Scientist: The target is a DinB superfamily protein from Bacteroidota.

Target sequence: MKKQEIMRLLVENHQTFTTTLNALSDEDFIRRPGTKWTAGQQLDHILKSVVPVAKAFHSPLEVLESKFGLSEKPSRSYPQLVDDYLLVLQKLKDFVLPERFVPHPISAENKSTKLEELNRTISLLNKGLQHFEEETLDTHSIFHPAMGKLSLREILYFTIYHVNHHEKQIQKNLNDHPV

Starting minibinder sequence: MLEEIREEFKKLNKEELKILKKIFLKIAMSIFDKQEEVQARGASKEEREEVDRKMQFYTKVYNIVLELLKQ

Backbone model:
């Protein structure tokens, strides 16, 4: 997948997520569906995931190299990265997160502000990405807590899929636990 | 201010630009560490955004030095 399509999908998938959350009533946004995260916690989780990626794309390449090293393997394809992420989720399904990693609830009053922050963060990410060469996406890397060392192309693939996965989880969890 | 910085840096020779490259890289590394610290601490949005604006500024300055060294 090339840089221009990555930029398009980053916007498209985060807009789909934003649209889903904006369509929720205030009650559905804050209620806890069974033992699952609230929609507000899902939003907090996505923000915490995307913000570091956006910051990395606004750092000099030599800073990234010093912090994370160069990629030692070719970038996986998008489907391969998604399959590996789903395997990681399967291995972690019974894992209880330490409290400091549990996403925070977001109040209904703060929903609009936090969604605007997400949209600005994706715009900022694309603004930084625009200046990266295609080759650089495969030669430089970042560390992801669950996936380990990823190329810059691979963290972008993760970011594209990750928000789509959680958008579906929000809908599934609310449908499985109706009021 | 970036245009003024570019015009001043154009006056420098390659040896001087290499020194600036090293200086601005150290500054950017320090700001990167600060970005990580304010995130981990849960600092205010205002403090986090100020650190981010500094990184954006110094990354642009660093890129000006790289551009001039390539000429």
């Amino acid at each position: 997948m090339k840089k221009q399509e990555i930029m398009r999908l980053l916007v498209e998938n985060h807009q789909t997520f934003t649209t889903t959350l904006n369509a929720l009533s205030d009650e559905d946004f804050i209620r806890r569906p069974g033992t699952k995260w609230t929609a507000g916690q899902q939003l907090d989780h996505i923000l915490k995931s995307v913000v570091p990626v956006a910051k990395a794309f606004h750092s000099p390449l030599e800073v990234l190299e010093s912090k994370f090293g160069l990629s030692e393997k070719p970038s996986r394809s998008y489907p391969q990265l998604v399959d590996d992420y789903l395997l990681v989720l399967q291995k972690l399904k019974d894992f209880v997160l330490p409290e400091r990693f549990v996403p925070h609830p977001i109040s209904a009053e703060n929903k609009s502000t936090k969604l605007e922050e997400l949209n600005r963060t994706i715009s900022l990410l694309n603004k930084g990405l625009q200046h990266f060469e295609e080759e650089t996406l495969d030669t430089h890397s970042i560390f992801h807590p669950a996936m380990g060392k990823l190329s810059l192309r691979e963290i972008l693939y993760f970011t594209i899929y990750h928000v789509n996965h959680h958008e579906k989880q929000i809908q599934k969890n609310l449908n499985d636990h109706p009021v | 201010m970036l245009e003024e910085i570019r015009e001043e840096f154009k006056k420098l020779n390659k040896e001087e630009l290499k020194i600036l490259k090293k200086i601005f890289l150290k500054i950017a590394m320090s700001i990167f560490d600060k970005q990580e610290e304010v995130q981990a601490r849960g600092a205010s949005k205002e403090e986090r955004e100020e650190v981010d604006r500094k990184m954006q500024f110094y990354t642009k300055v660093y890129n000006i030095v790289l551009e001039l060294l390539k000429q």

Colleague: All the structures and binding outcomes here are computed predictions, not measurements.

Scientist: How do Q35D and T59M together affect the binder's affinity?

Colleague: Predicted affinity falls sharply. Binder Gln35, on helix 2, only grazes target Lys55 and Ser59. Binder Thr59, on helix 3, hydrogen-bonds to the backbone of target His58 and rests against Pro60. The mutant has no reliable placement on the target. Methionine lacks threonine's hydroxyl, which may matter, but either mutation could be responsible.

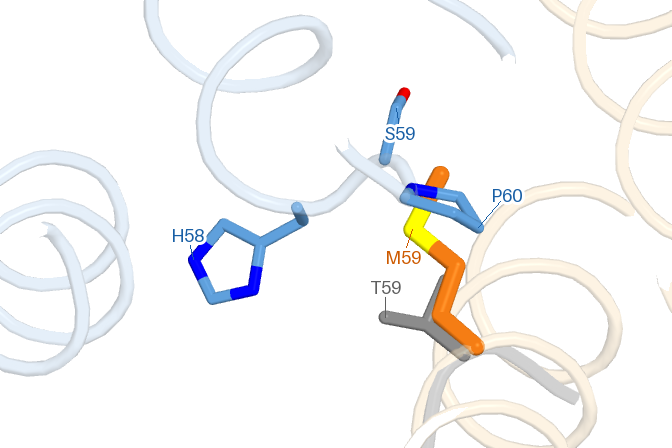
T59M overlaid on the template's pose near target His58, Ser59 and Pro60, with the old side chain gray, the new one orange and target residues blue. Throughout, dashed lines are the polar contacts of just the one model drawn; the discussion ignores those that don't recur across predictions.

Scientist: Tighter or looser binding after M55F and Y62T?

Colleague: Looser, by prediction. On binder helix 3, Met55 lightly brushes the target loop from His58 to Pro60, while binder Tyr62 leans on target Pro60 and hydrogen-bonds to Glu62. The mutant's pose is uncertain. Threonine is probably too short to do both of tyrosine's jobs, and the rigid phenylalanine may also fit poorly.

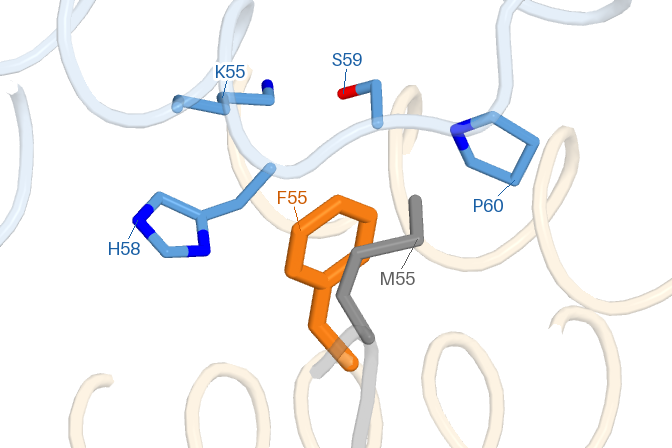
M55F beside target Lys55, His58, Ser59 and Pro60.

Scientist: Would L25H with T59L be worth keeping?

Colleague: No, modelled binding declines steeply. Leu25, on binder helix 2, lies against target Glu62, and histidine puts a polar ring in its place. Leucine at binder position 59, like methionine, cannot supply the side-chain hydrogen bond to target His58. That is a plausible shared cause, but neither replacement appears alone, and this mutant has no dependable pose.

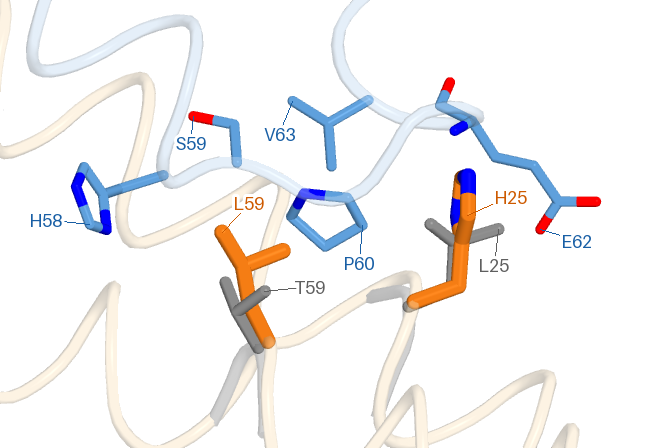
L25H and T59L overlaid on the template's pose near target His58, Pro60, Glu62 and Val63.

Scientist: Does D33L strengthen binding?

Colleague: No, it is predicted to weaken it. Asp33, on binder helix 2, forms a salt bridge with target Lys67. Leucine has no charge to offer, and the mutant cannot be placed with confidence. Since this mutation comes alone, it suggests that the charge pair is useful.

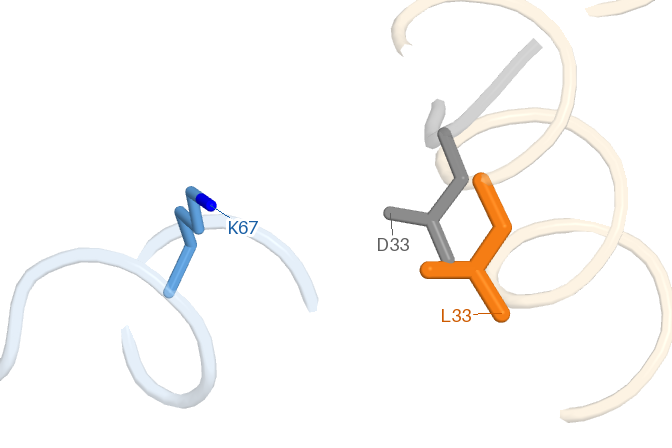
D33L beside target Lys67.

Scientist: Would swapping the template for the mutant with L12A and E49D improve our hit?

Colleague: Yes, it is a predicted improvement and becomes the template. Neither binder position 12, in a loop, nor 49, on helix 3, has a steady target contact before or after. Binder Arg48 gains a salt bridge with target Glu117. Shortening the neighbouring acid might free that arginine, but no direct contact explains the gain.

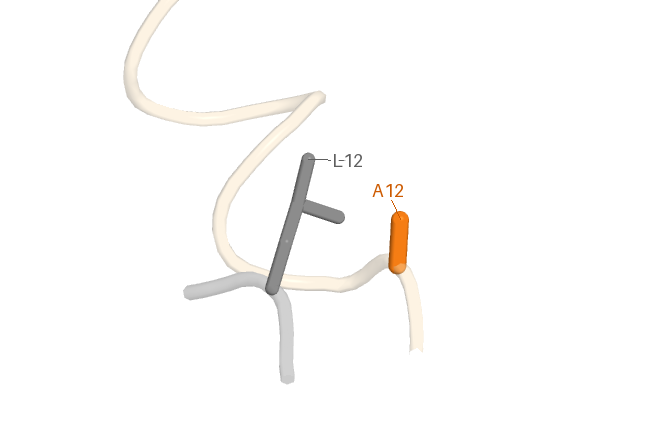
L12A, with no target residue close enough to draw.

Scientist: Do A28Y, Q39Y and K45D make this a weaker binder?

Colleague: Yes, weaker in the prediction. On binder helix 2, Ala28 sits against target Pro60, and binder Gln39 skims target Lys48, Val51 and Lys55. Binder Lys45, on helix 3, is near the similarly charged target Arg120. Aspartate should ease that repulsion, but the bulky tyrosines may crowd the interface. With no trustworthy pose, their effects cannot be separated.

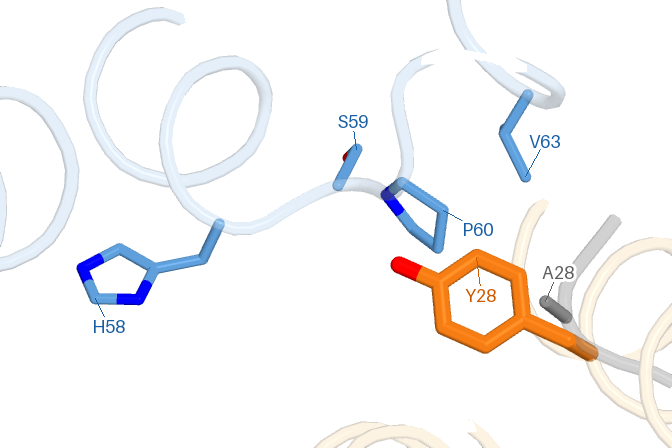
A28Y beside target His58, Ser59, Pro60 and Val63.

Scientist: What is the effect of D52P on affinity?

Colleague: Computed affinity drops greatly. Binder Asp52 forms a salt bridge with target Lys55, and the mutant finds no convincing pose. Proline removes the charge and also lacks the backbone amide hydrogen that helix 3 would use, so the damage may be both electrostatic and structural.

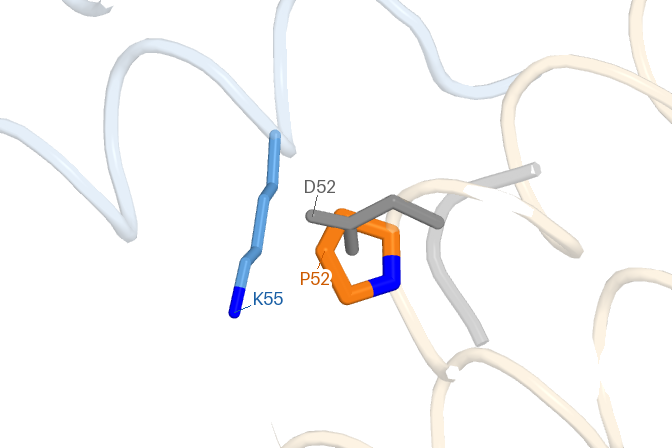
D52P beside target Lys55.

Scientist: Is binding tighter or looser with G42E?

Colleague: Much tighter, as modelled. Gly42, in a binder loop, has no lasting target contact. Glutamate reaches out to form a salt bridge with target Lys48, and both touches and hydrogen-bonds to His104, probably creating a new anchor. Elsewhere, binder Glu36 pairs with target Lys67, and binder Lys45 no longer sits near target Arg120. Binder Gln35 and Arg48 lose their contacts with target Lys55 and Glu117, respectively. G42E joins the template.

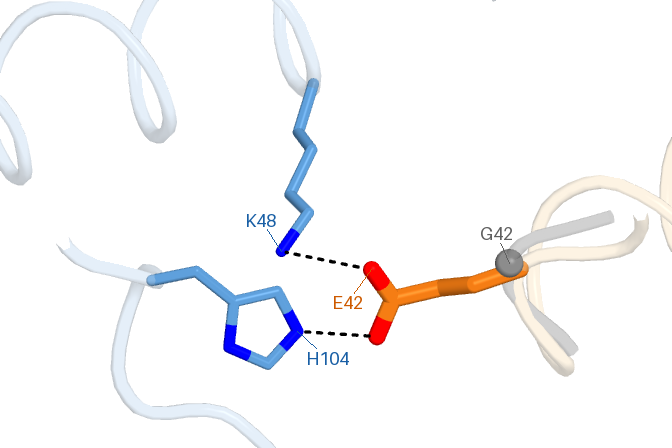
G42E beside target Lys48 and His104.

Scientist: If E42K were adopted, would it be worth keeping?

Colleague: No, predicted binding declines severely. The binder loop loses its links to target Lys48 and His104, and lysine finds no steady partner, as expected for a positive charge facing another. Binder Leu25 and Phe32 also lose some packing. New contacts from binder Ala28 and Gln56 apparently do not compensate, so Glu42 stays.

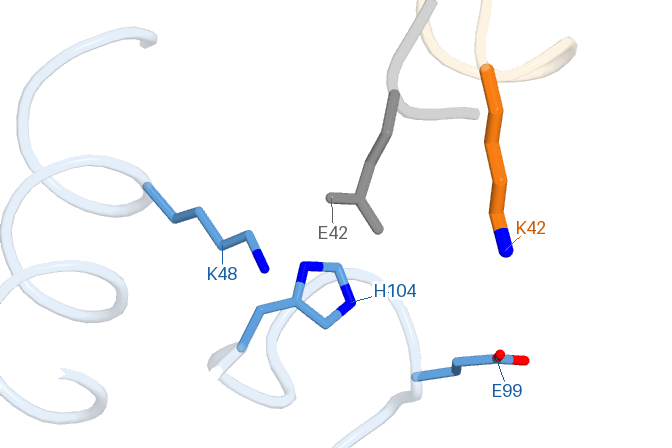
E42K near target Lys48, Glu99 and His104.

Scientist: Do F32Q and Y62R strengthen binding?

Colleague: No, binding is expected to be far weaker. Phe32, on binder helix 2, nestles among target Ser59, Val63, Leu64, Lys67 and Phe68, a largely hydrophobic patch that polar glutamine probably suits poorly. Arginine at binder position 62 could in principle pair with target Glu62, but gives up the ring against Pro60. No reliable pose emerges, and either aromatic loss could contribute.

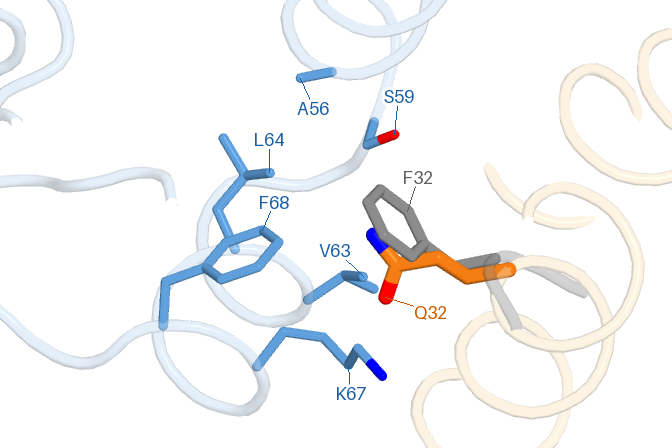
F32Q overlaid on the template's pose among target Ala56, Ser59, Val63, Leu64, Lys67 and Phe68.

Scientist: Would the mutant with E42Y and D52K improve on the template?

Colleague: No, it is a large predicted setback. Binder Glu42 and Asp52 form salt bridges with target Lys48 and Lys55. One becomes neutral and the other positive, leaving the binding mode unresolved. Their shares are unknown, but the result fits a preference for acids opposite these lysines.

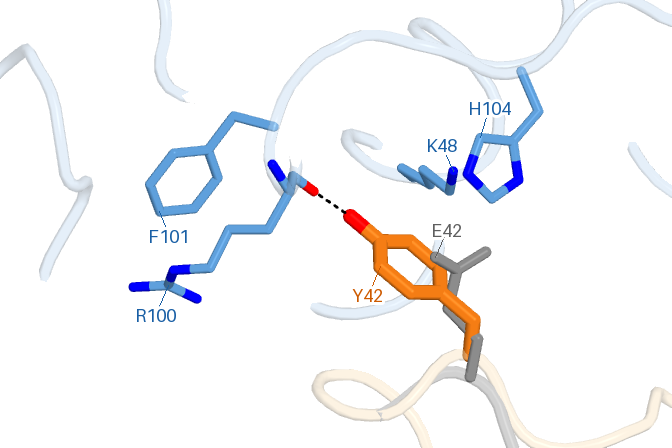
E42Y near target Lys48, Arg100, Phe101 and His104.

Scientist: Do Q39L and Q56E make the binder weaker?

Colleague: No, stronger according to the prediction. Where binder Gln39 makes only glancing contact, leucine settles against target Val51, Pro52 and Lys55. Those residues offer hydrocarbon surface, including the lysine's stem, which plausibly suits leucine. Binder position 56, on helix 3, has no steady contact either way, though its new charge could contribute. Binder Glu36 loses its salt bridge with target Lys67. Both mutations carry forward.

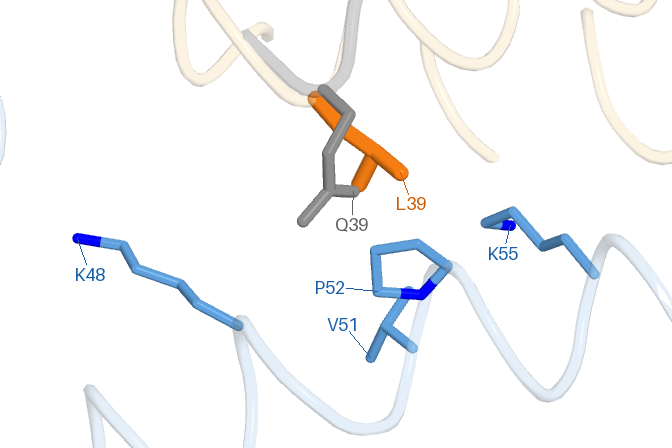
Q39L beside target Lys48, Val51, Pro52 and Lys55.

Scientist: Evaluate the effect of M29W and E42D on affinity.

Colleague: Predicted affinity decreases sharply. Met29, on binder helix 2, lies across target Val63, Ser66 and Lys67. Tryptophan keeps the Lys67 contact and hydrogen-bonds to Ser66, but leaves Val63, as does binder Leu25. Binder Asp42 retains the bonds to target Lys48 and His104. Binder Glu36 regains its salt bridge, while binder Lys45 again approaches target Arg120. Uncovering Val63 may be costly, as may the shorter acid's reach, even with the polar bonds intact.

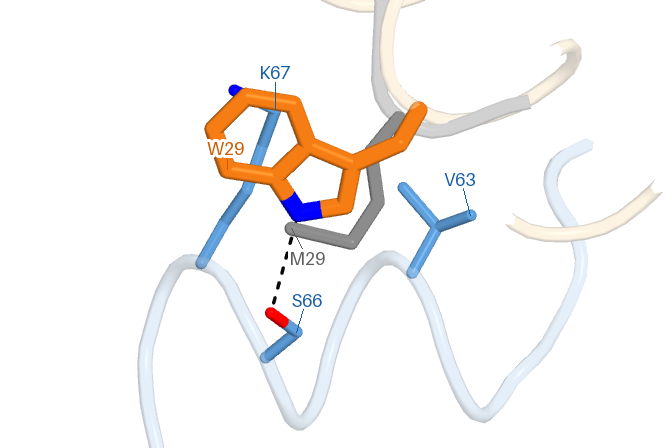
M29W beside target Val63, Ser66 and Lys67.

Scientist: Tighter or looser after L39F and M55R?

Colleague: Looser, the prediction says. Binder Phe39 still meets target Val51 and Pro52, but trades Lys55 for Lys48. Binder Arg55 replaces methionine's faint contact by lying against target His58 and hydrogen-bonding to its backbone. Binder Met29 loses touch with target Lys67. The larger side chains may shift the fit, but the contacts give no clear explanation.

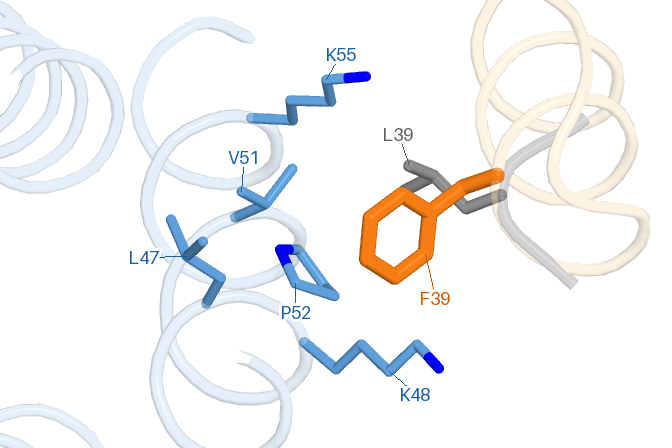
L39F beside target Leu47, Lys48, Val51, Pro52 and Lys55.

Scientist: Would L66K be worth keeping for binding purposes?

Colleague: Not especially; computed binding barely changes. Leu66, on binder helix 3, has no persistent target contact, whereas lysine forms a salt bridge with target Glu62. Meanwhile, binder Met29 slips off target Lys67. These changes may cancel, or the bridge may add little because water competes for the charges. The template stays as it is.

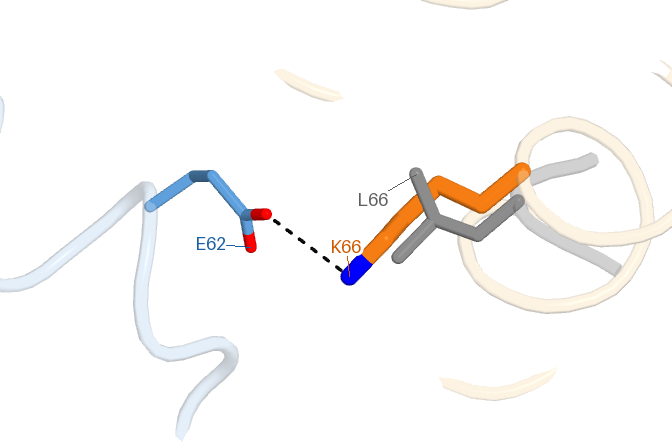
L66K beside target Glu62.

Scientist: Do M29V, E36M and L66K together strengthen binding?

Colleague: Yes, they strengthen predicted binding, and this mutant becomes the template. Binder Val29 keeps contact with target Val63 and Lys67 while giving up Ser66. On binder helix 2, Glu36 hardly reaches target Phe68, but methionine there lies against target Pro52 and Lys55. Binder Lys66 rests on target Glu62 and forms the salt bridge. Binder Phe32, Asp33 and Met55 also gain packing with target Ala56, Lys67 and Ser59, respectively. Since L66K alone changes little, the gain probably needs one or both of the other mutations, perhaps through broader nonpolar contact.

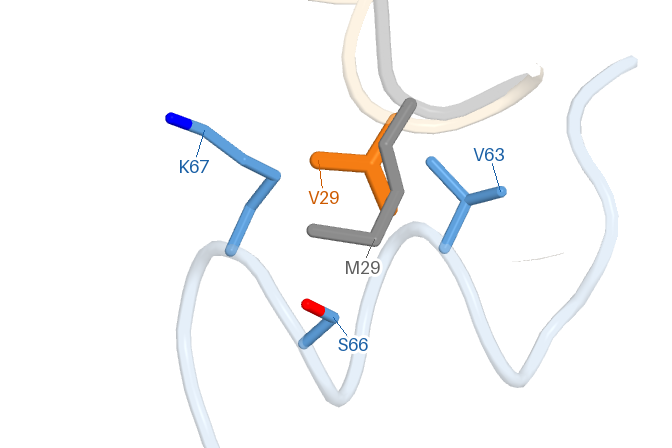
M29V beside target Val63, Ser66 and Lys67.

Scientist: Which design is best overall?

Colleague: The current template, which carries L12A, M29V, E36M, Q39L, G42E, E49D, Q56E and L66K. It is predicted to bind far better than the start, with a confidently modelled interface.

Final sequence: MLEEIREEFKKANKEELKILKKIFLKIAVSIFDKQMEVLAREASKEERDEVDRKMEFYTKVYNIVKELLKQ

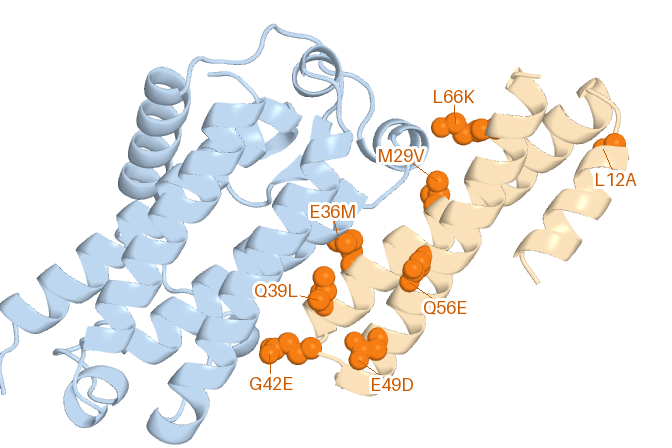
The final complex, with the target pale blue, the binder pale orange and side chains that differ from the start as orange spheres.

Scientist: What does this target want from a binder?

Colleague: The predictions favor a nonpolar face on binder helix 2, bordered by complementary charges. Binder Phe32 fills the patch around target Val63, Leu64 and Phe68, and binder Leu25 and Val29 help cover Val63. Binder Met36 and Leu39 extend that face over target Pro52 and Lys55.

They also favor acids facing the target's lysines. The clearest case is binder Glu42, which engages target Lys48 and His104. Binder Asp33 and Asp52 pair with target Lys67 and Lys55. On helix 3, binder Thr59 and Tyr62 supply a small polar side chain and an aromatic ring against target Pro60, while binder Lys66 meets target Glu62 but adds little alone.

The predictions disfavor removing or reversing those acids and putting proline at binder position 52. Less certainly, because the mutations come in groups, they disfavor polar replacements for binder Phe32 and Tyr62, larger nonpolar residues at position 59, and bulky aromatics at 28, 29, 39 or 55.